Side-chain replacements in an antibody Fv modelled against a DUF7668 protein

The target was a DUF7668 domain-containing protein from Alphaproteobacteria.

Target sequence: MTEVPVLKDADASHPVPTIWRSSLTHLVEMVAGMLPSEEPGPFAMDDLIRWRSNISRYGASIGGVPDESWETSVVQWMDGYWDVLVDLFSADGQRTDLVMSVQIFESESGYEFKVDSIHVP

Starting Fv, with heavy (HC) and light (LC) chains each numbered sequentially: VH: EVQLVESGAEVKKPGSSVKVSCMASGGSFSDHTFSWVRQAPGQGLEWMGGIYPLKNMKNYAQKFQGRVTITADASTSTVYMELSSLRSEDTAVYYCARHGPPDDEDYSYFALGVWGQGTTVTVSS VL: QSALTQPASLSGSPGQSITISCSGSSSDLGKGNPVSWYQQHPGKAPKLIIYDDSKRPSGVSDRLSGSKSGTTASLTISGLQAEDEADYYCSSLLRILYFVFGGGTKLTVL

In silico complex, binder last:
């Protein structure tokens, strides 16, 4: 089993570190409406409503994060935080052209995750 | 309609560097992704690297890691590719491309839908 | 040397159908990687003809179709015409901001 490390390389993007994947998956599941008892979680409700409205106009439901998402998702160090693009899949497991952009910051307890946007790059 | 216009042909000596520019017009810039692709005489297409200007996110093919730098300037809607330590085998046509299909109703970053005209770089002594 | 393998050359007669294969490893093609195809006439920039495995951009003839199964993508050109004589490249998106190309196929219409 190969761990993907956390890297502070401002010059290029890299695969998403293994230690962040469960937290990122949880955020996608919340946005996708798969965790209604936890809403709004870390989100402003207006942001959640807006992102879900945009996803709905896209014409597909977003589901969980399959393993193939980690093969295509990327992260880059931005001199103070990491910017992650999580590749989003539909509820029936098909690749979409949407990504969830997440900013990740170091904190005393490890890492802090802030969803920035859901968009097509 | 989006168009990509590249800078003019270059003749360079081995060991020098070249910087090719690619100006996008007729569409939005920062929220699209771009690639550089080269083609040596009589050879196939070779992906060099890409950039997402909105996030300043980049990636490079392993072969060019350490020699290529891709940058963007949103104020001029221009992407740049700089290749250093030039050798004769770097003689090629260098294309910029915008990701996504060329029409404005289907923005899929999965493909290179808009291409520049290509910039010939010749490396000779 | 190319990450994706294509036949170096193919030929067909006017009116016939041909299929250009594009195969790769599990990591290069087998993980749901979107595949695109490009046509290049001599002295011209490449032109996108298929994206997302099977979609055609506006202005691309419905004689061209794409498909993918497992680790092999295919471009089929039906009703061959002289204008189809060109080089054809497949490409796979390995990850966001990272593409690889096949070695290319020279198609001759005889």
């Amino acid at each position: 089993m190969t761990e993907v490390p956390v890297l502070k390389d401002a010059d290029a993007s890299h695969p998403v570190p293994t230690i962040w994947r469960s937290s990122l998956t949880h955020l996608v599941e919340m946005v996708a409406g798969m965790l209604p008892s936890e809403e709004p979680g870390p989100f402003a409700m207006d942001d959640l409503i807006r992102w879900r409205s945009n996803i709905s106009r896209y014409g597909a439901s977003i589901g969980g994060v399959p393993d193939e998402s980690w093969e295509t998702s990327v992260v880059q160090w931005m001199d103070g935080y990491w910017d992650v693009l999580v590749d989003l899949f539909s509820a029936d497991g098909q690749r979409t052209d949407l990504v969830m952009s997440v900013q990740i910051f170091e904190s005393e307890s490890g890492y802090e995750f802030k969803v920035d946007s859901i968009h097509v790059p | 309609e989006v168009q990509l216009v590249e800078s003019g042909a270059e003749v360079k000596k081995p060991g020098s560097s070249v910087k090719v520019s690619c100006m996008a017009s007729g569409g939005s810039f920062s929220d699209h992704t771009f690639s550089w692709v080269r083609q040596a005489p009589g050879q196939g297409l070779e992906w060099m690297g890409g950039i997402y200007p909105l996030k300043n996110m980049k990636n490079y093919a392993q072969k060019f890691q350490g020699r290529v730098t891709i940058t963007a300037d949103a104020s001029t809607s221009t992407v740049y590719m700089e290749l250093s330590s030039l050798r004769s085998e770097d003689t090629a046509v260098y294309y910029c491309a915008r990701h996504g299909p060329p029409d404005d109703e289907d923005y899929s970053y999965f493909a290179l839908g808009v291409w520049g005209q290509g910039t010939t770089v010749t490396v000779s002594s | 040397q190319s990450a994706l393998t294509q036949p170096a050359s193919l030929s067909g007669s006017p009116g016939q159908s041909i299929t250009i294969s594009c195969s790769g490893s599990s990591s290069d093609l087998g993980k749901g990687n979107p595949v695109s195809w490009y046509q290049q006439h001599p002295g011209k920039a490449p032109k996108l003809i298929i994206y997302d495995d099977s979609k055609r951009p506006s202005g691309v003839s419905d004689r061209l179709s794409g498909s993918k199964s497992g680790t092999t993508a295919s471009l089929t050109i039906s009703g061959l015409q002289a204008e189809d004589e060109a080089d054809y490249y497949c490409s796979s998106l390995l990850r966001i901001l990272y593409f690889v190309f096949g070695g290319g196929t020279k198609l001759t219409v005889l």

Every structure and binding outcome described here was predicted by computation, and none was measured.

Trial 1. LC R95F replaced a CDR-L3 arginine that lay against target T72 and V74. According to the model, this probably lowered affinity, so the starting design remained the baseline. The phenylalanine rested on target P15 instead, LC I96 packed against T72, and HC N56 lost its backbone hydrogen bond to target Q76. The ring seemed unable to follow the surface that the long, flexible arginine had covered.

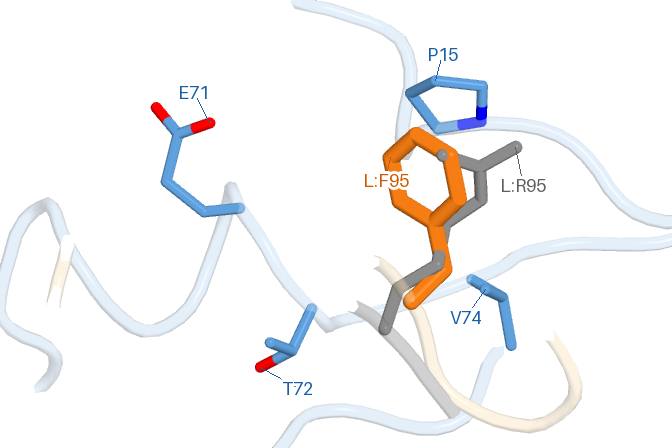
LC R95F beside target P15, E71, T72 and V74, with the old side chain gray, the new one orange and target residues blue. Only one of the repeated predictions is pictured each time, with dashes for its possible hydrogen bonds; the text counts only contacts that most of the models share.

Trial 2. LC R95W was paired with LC I96V. Next to the arginine on target T72 and V74, the isoleucine had made a main-chain hydrogen bond with T72 and packed against V74 and L85. When assessed, the variant fell far short of the baseline in predicted binding. Neither new residue could be placed reliably, so there were no contacts to explain the loss or divide the blame.

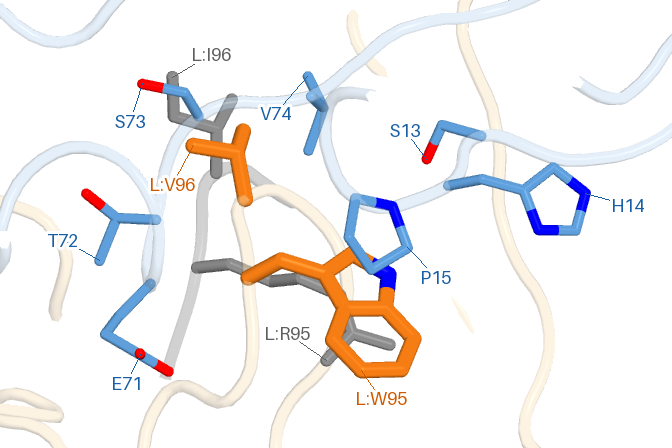
LC R95W and I96V, with target S13 to P15 and E71 to V74.

Trial 3. HC Y52P replaced a CDR-H2 tyrosine that sat against target L85 and P121 and hydrogen-bonded to H119. Set against the baseline, its predicted binding was far inferior. The proline made no lasting contact, and nearby HC K55 lost its packing and salt bridge with target D83, along with its hydrogen bond to S101. Proline probably both removed useful contacts and disturbed the loop.

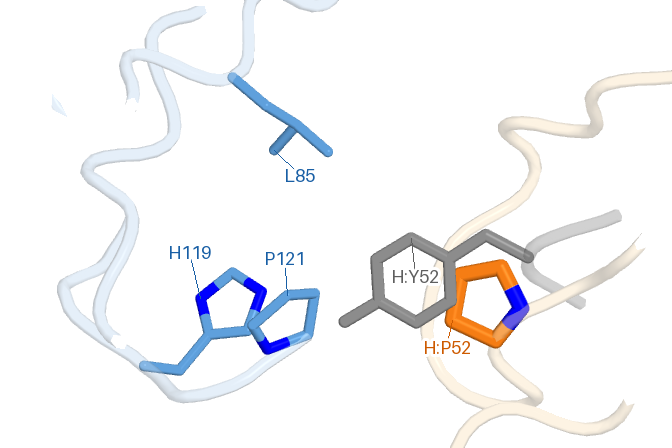
HC Y52P, with target L85, H119 and P121.

Trial 4. HC Y107P and HC F110H changed CDR-H3, where the tyrosine had leaned on target V120 and the phenylalanine on target R95. In the model, this variant performed better than the baseline and took its place. The proline only grazed target Y58, D97 and V120, while the histidine packed against both R95 and D97. HC S108 gained a hydrogen bond to target D97, although the like-charged LC D52 also came near that aspartate. A polar ring plausibly suited this charged patch better than phenylalanine, but this trial alone could not separate the replacements.

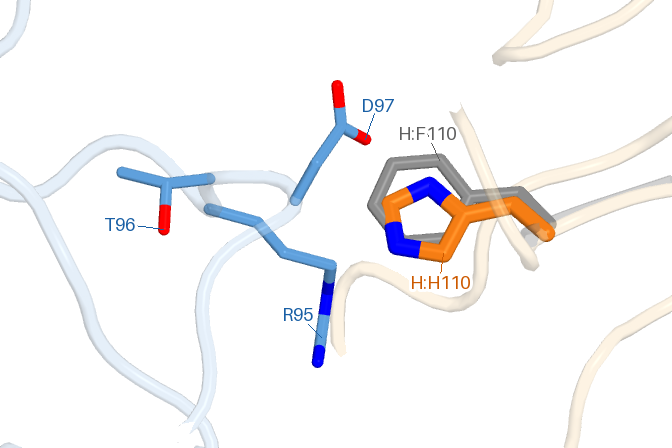
HC F110H, with target R95, T96 and D97.

Trial 5. The changes were HC D31N, at a CDR-H1 aspartate that skimmed target V120 and P121, and LC R95K, at the arginine on T72 and V74. The predicted effect was a looser hold than the baseline's. The asparagine brushed P121 and the lysine still covered T72 and V74, while HC S108 lost its hydrogen bond to target D97. Lysine may have been an imperfect substitute despite its charge, but the local contacts explained little and neither replacement was tested alone.

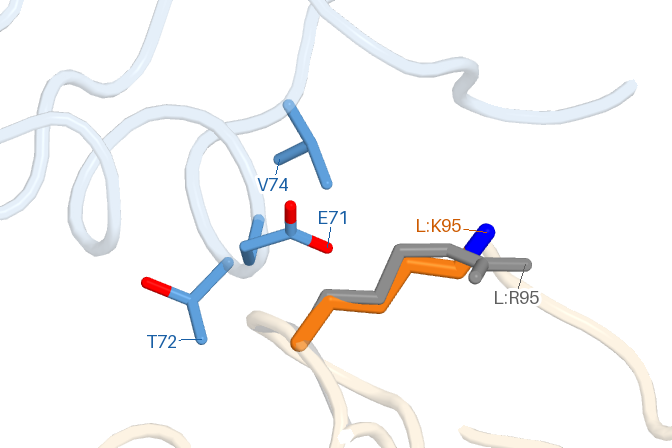
LC R95K, with target E71, T72 and V74.

Trial 6. HC H110N replaced the histidine lying against target R95 and D97. The model indicated that affinity probably dropped sharply from the baseline. The asparagine hydrogen-bonded to D97 but did not reproduce the ring's packing. HC S108 lost its own bond to D97, and HC T33 and K55 stopped packing against target P121 and D83, respectively. A hydrogen bond alone was apparently not enough at this position.

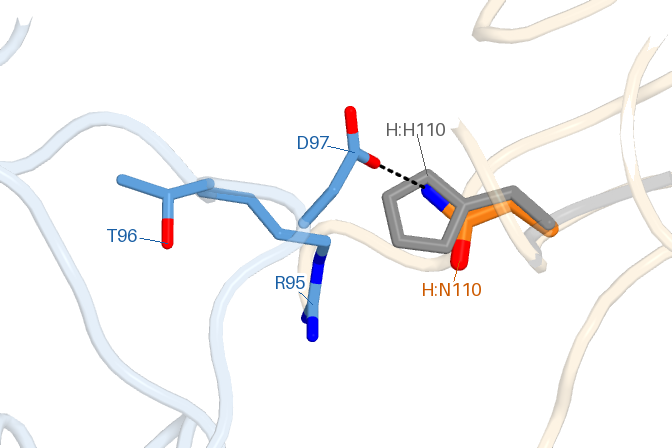
HC H110N, with target R95, T96 and D97.

Trial 7. HC S28T altered a CDR-H1 serine with no stable target contact, and HC P107Y restored tyrosine where the proline had grazed target Y58, D97 and V120. On assessment, the variant was predicted to bind much like the baseline, which was kept. The threonine made no lasting contact, the tyrosine lightly touched V120 and P121, and HC T33 came off P121. Since reverting HC 107 made so little difference, the histidine probably accounted for the gain in trial 4, provided S28T masked nothing.

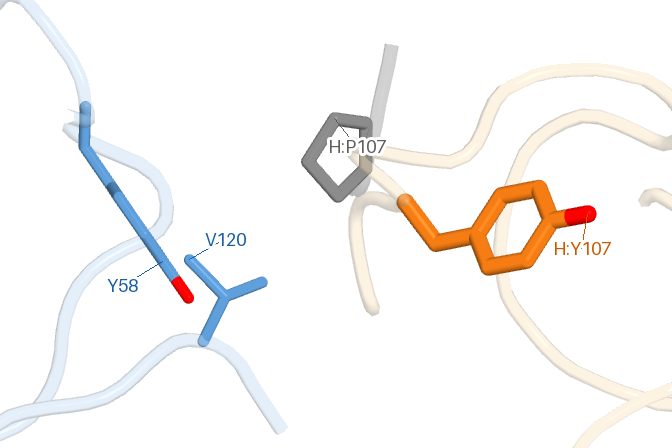
HC P107Y, with target Y58 and V120.

Trial 8. HC Y52K put lysine in place of the tyrosine that engaged target L85, H119 and P121. Compared with the baseline, its computed binding was much weaker. The model gave no trustworthy position for the lysine, so any reason was conjecture, but a flexible, charged chain would be a poor substitute for a ring lying against leucine and proline.

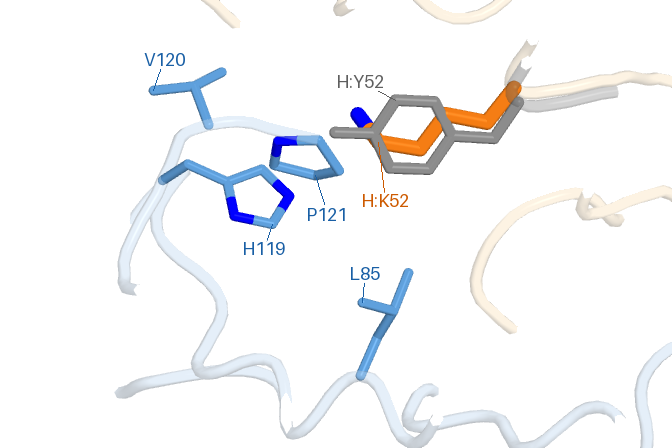
HC Y52K, with target L85, H119, V120 and P121.

Trial 9. HC Y52I replaced the same tyrosine, and LC L94E replaced a CDR-L3 leucine in glancing contact with target E71 and T72. The variant performed worse than the baseline in the prediction. The isoleucine scarcely reached target L85 and P121 and could not hydrogen-bond to H119, while the glutamate stayed as peripheral as the leucine. New packing of HC P107 on target Y58 and HC Y109 on V120 did not compensate. Given trials 3 and 8, losing the tyrosine was the likelier cause, though an acid near E71 may have contributed.

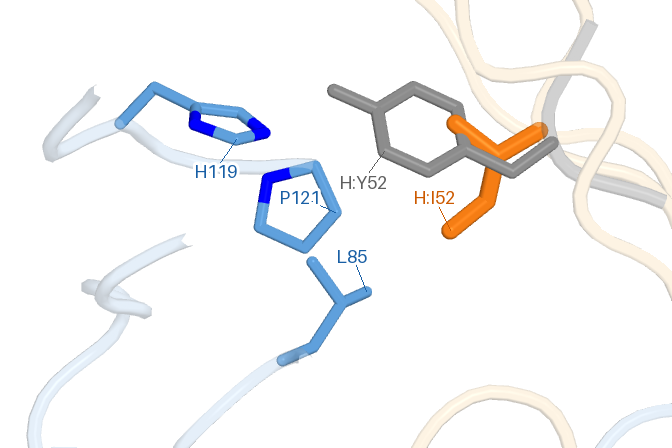
HC Y52I, with target L85, H119 and P121.

Trial 10. The changes were HC Y52L and LC R95N, at the tyrosine on target L85, H119 and P121 and the arginine on T72 and V74. The modelled hold became far looser than the baseline's. The leucine retained only P121, while the asparagine still lay against T72 and V74. HC N56 also lost its backbone hydrogen bond to target Q76. Hydrophobic bulk alone seemed unable to stand in for tyrosine, although either replacement could have been costly.

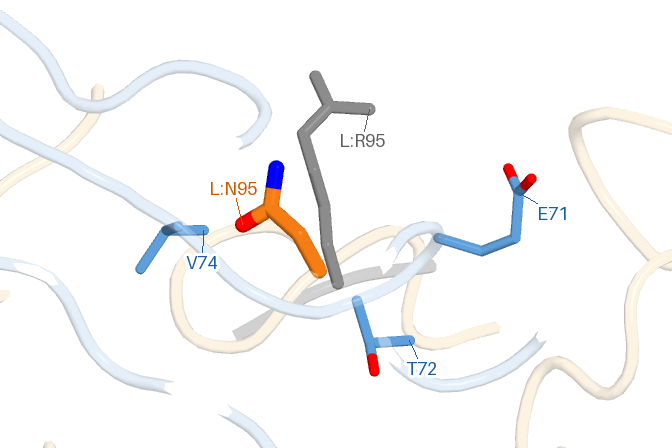
LC R95N, with target E71, T72 and V74.

Trial 11. HC P107Y and HC H110Y replaced the proline near target Y58, D97 and V120 and the histidine on target R95 and D97. By the model's estimate, the pair probably reduced affinity relative to the baseline. HC Y107 rested on V120, and HC Y110 on D97 and P121, no longer packing against R95. HC T33 lost target P121, and HC N56 lost its bond to Q76. Because P107Y had been tolerated in trial 7, the larger ring at HC 110 was the more likely problem.

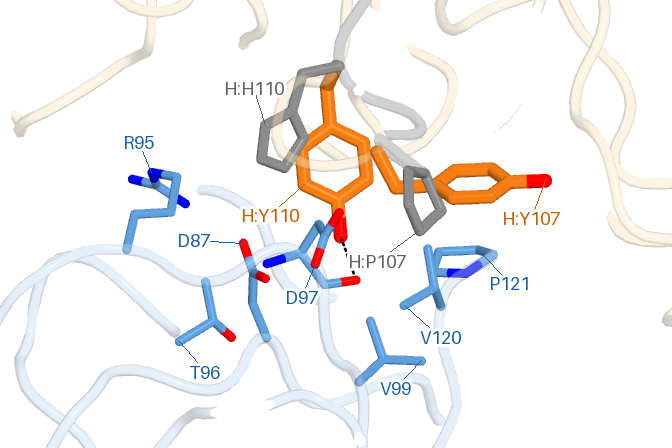
HC P107Y and H110Y, with target residues including R95, D97, V120 and P121.

Trial 12. LC L94P replaced the leucine that skirted target E71 and T72. Once assessed, it outperformed the baseline in predicted binding and was carried forward. The proline hardly touched those residues either, but LC N33 gained a hydrogen bond to target R95, HC H110 gained one to D97, and HC P107 settled onto V120. HC D106 no longer sat near the like charge of target D97, though HC Y109 lost its hydrogen bond to D87 and HC K55 its packing on D83. Proline restricts the backbone, so it may have acted indirectly by shaping CDR-L3 and the adjoining loops.

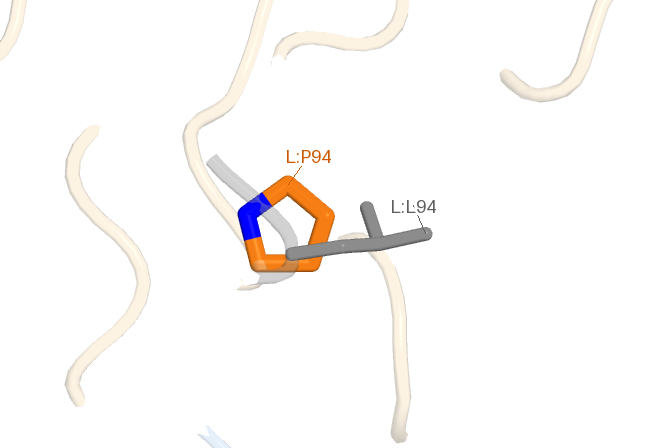
LC L94P, with no target residue near enough to be drawn.

Trial 13. HC H110S was combined with LC G32S in CDR-L1. The histidine had packed against target D97 and hydrogen-bonded to it and to the T96 backbone, whereas the glycine only brushed target R95. Beside the baseline, the variant's predicted binding was inferior. HC S110 made no stable contact, while LC S32 hydrogen-bonded to target E68, packed against F89 and R95, and formed a backbone hydrogen bond to R95. HC K55 lost its salt bridge to target D83. The loss of the histidine probably outweighed whatever the LC serine added.

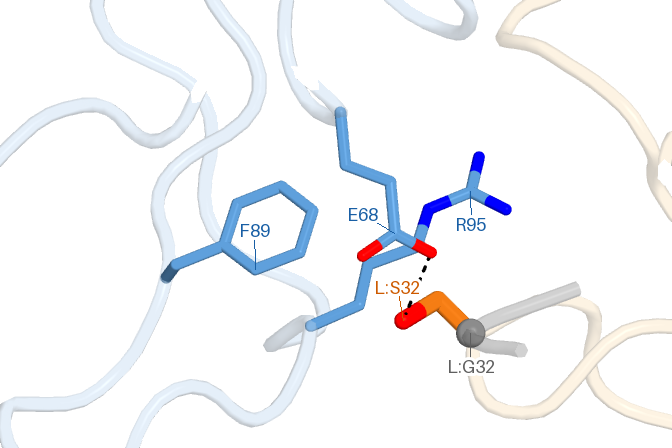
LC G32S, with target E68, F89 and R95.

Trial 14. HC F34Y changed a CDR-H1 residue with no lasting target contact, and LC L93F a CDR-L3 residue with a backbone hydrogen bond to target R95. The variant was predicted to perform better than the baseline and replaced it. The tyrosine remained out of steady contact, and the phenylalanine kept the backbone bond. Meanwhile, HC M57 exchanged target M78 and D83 for V74 and V75. Repacking within the Fv may have adjusted the loops, but the contacts did not establish a cause or single out either replacement.

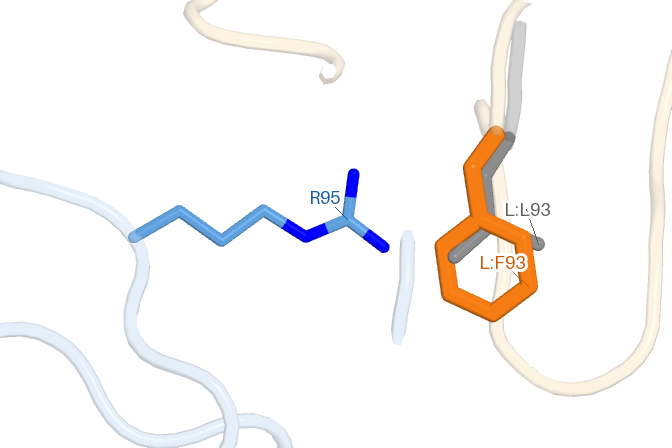
LC L93F, with target R95.

The best design came from trial 14 and carried HC F34Y, Y107P and F110H with LC L93F and L94P. It was predicted to bind far better than the starting Fv, and its interface was modelled with confidence.

Final sequences: VH: EVQLVESGAEVKKPGSSVKVSCMASGGSFSDHTYSWVRQAPGQGLEWMGGIYPLKNMKNYAQKFQGRVTITADASTSTVYMELSSLRSEDTAVYYCARHGPPDDEDPSYHALGVWGQGTTVTVSS VL: QSALTQPASLSGSPGQSITISCSGSSSDLGKGNPVSWYQQHPGKAPKLIIYDDSKRPSGVSDRLSGSKSGTTASLTISGLQAEDEADYYCSSFPRILYFVFGGGTKLTVL

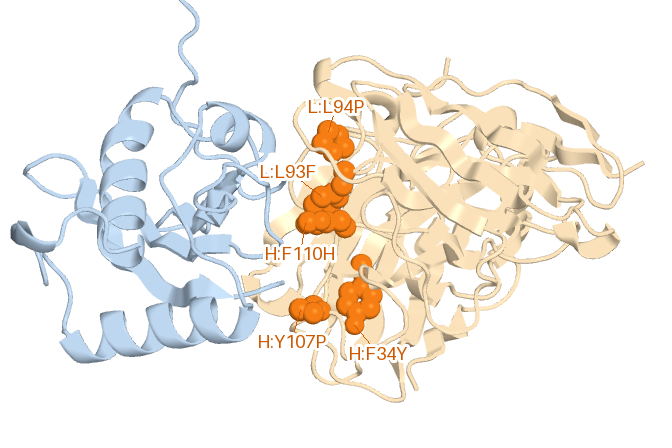
The whole final complex, with the target pale blue, the binder pale orange and side chains that differ from the start as orange spheres.

For this target, the predictions favored tyrosine at HC 52, where it packed against target L85 and P121 and hydrogen-bonded to H119. At HC 110 they favored histidine, a compact polar ring able both to pack against and bond to target D97. Arginine was preferred at LC 95, against target T72, beside an LC I96 that bonded to the T72 backbone and covered V74, L85 and D87.

Other positions carried the modelled interface but were never varied. HC K55 supplied a positive charge for target D83 and D116, and LC K31 did so for E71. HC M57 lay along target V74 to Q76, HC K58 and N59 hydrogen-bonded to S13, and HC Y109 covered D97 and P121.

The predictions disfavored every variant that replaced HC Y52, HC H110 or LC R95, even when new contacts appeared elsewhere. They tolerated either proline or tyrosine at HC 107. Beyond the main contacts, they favored proline at LC 94 and the combination of HC Y34 with LC F93, which suggested that residues shaping the loops were worth varying even when their side chains scarcely met the target.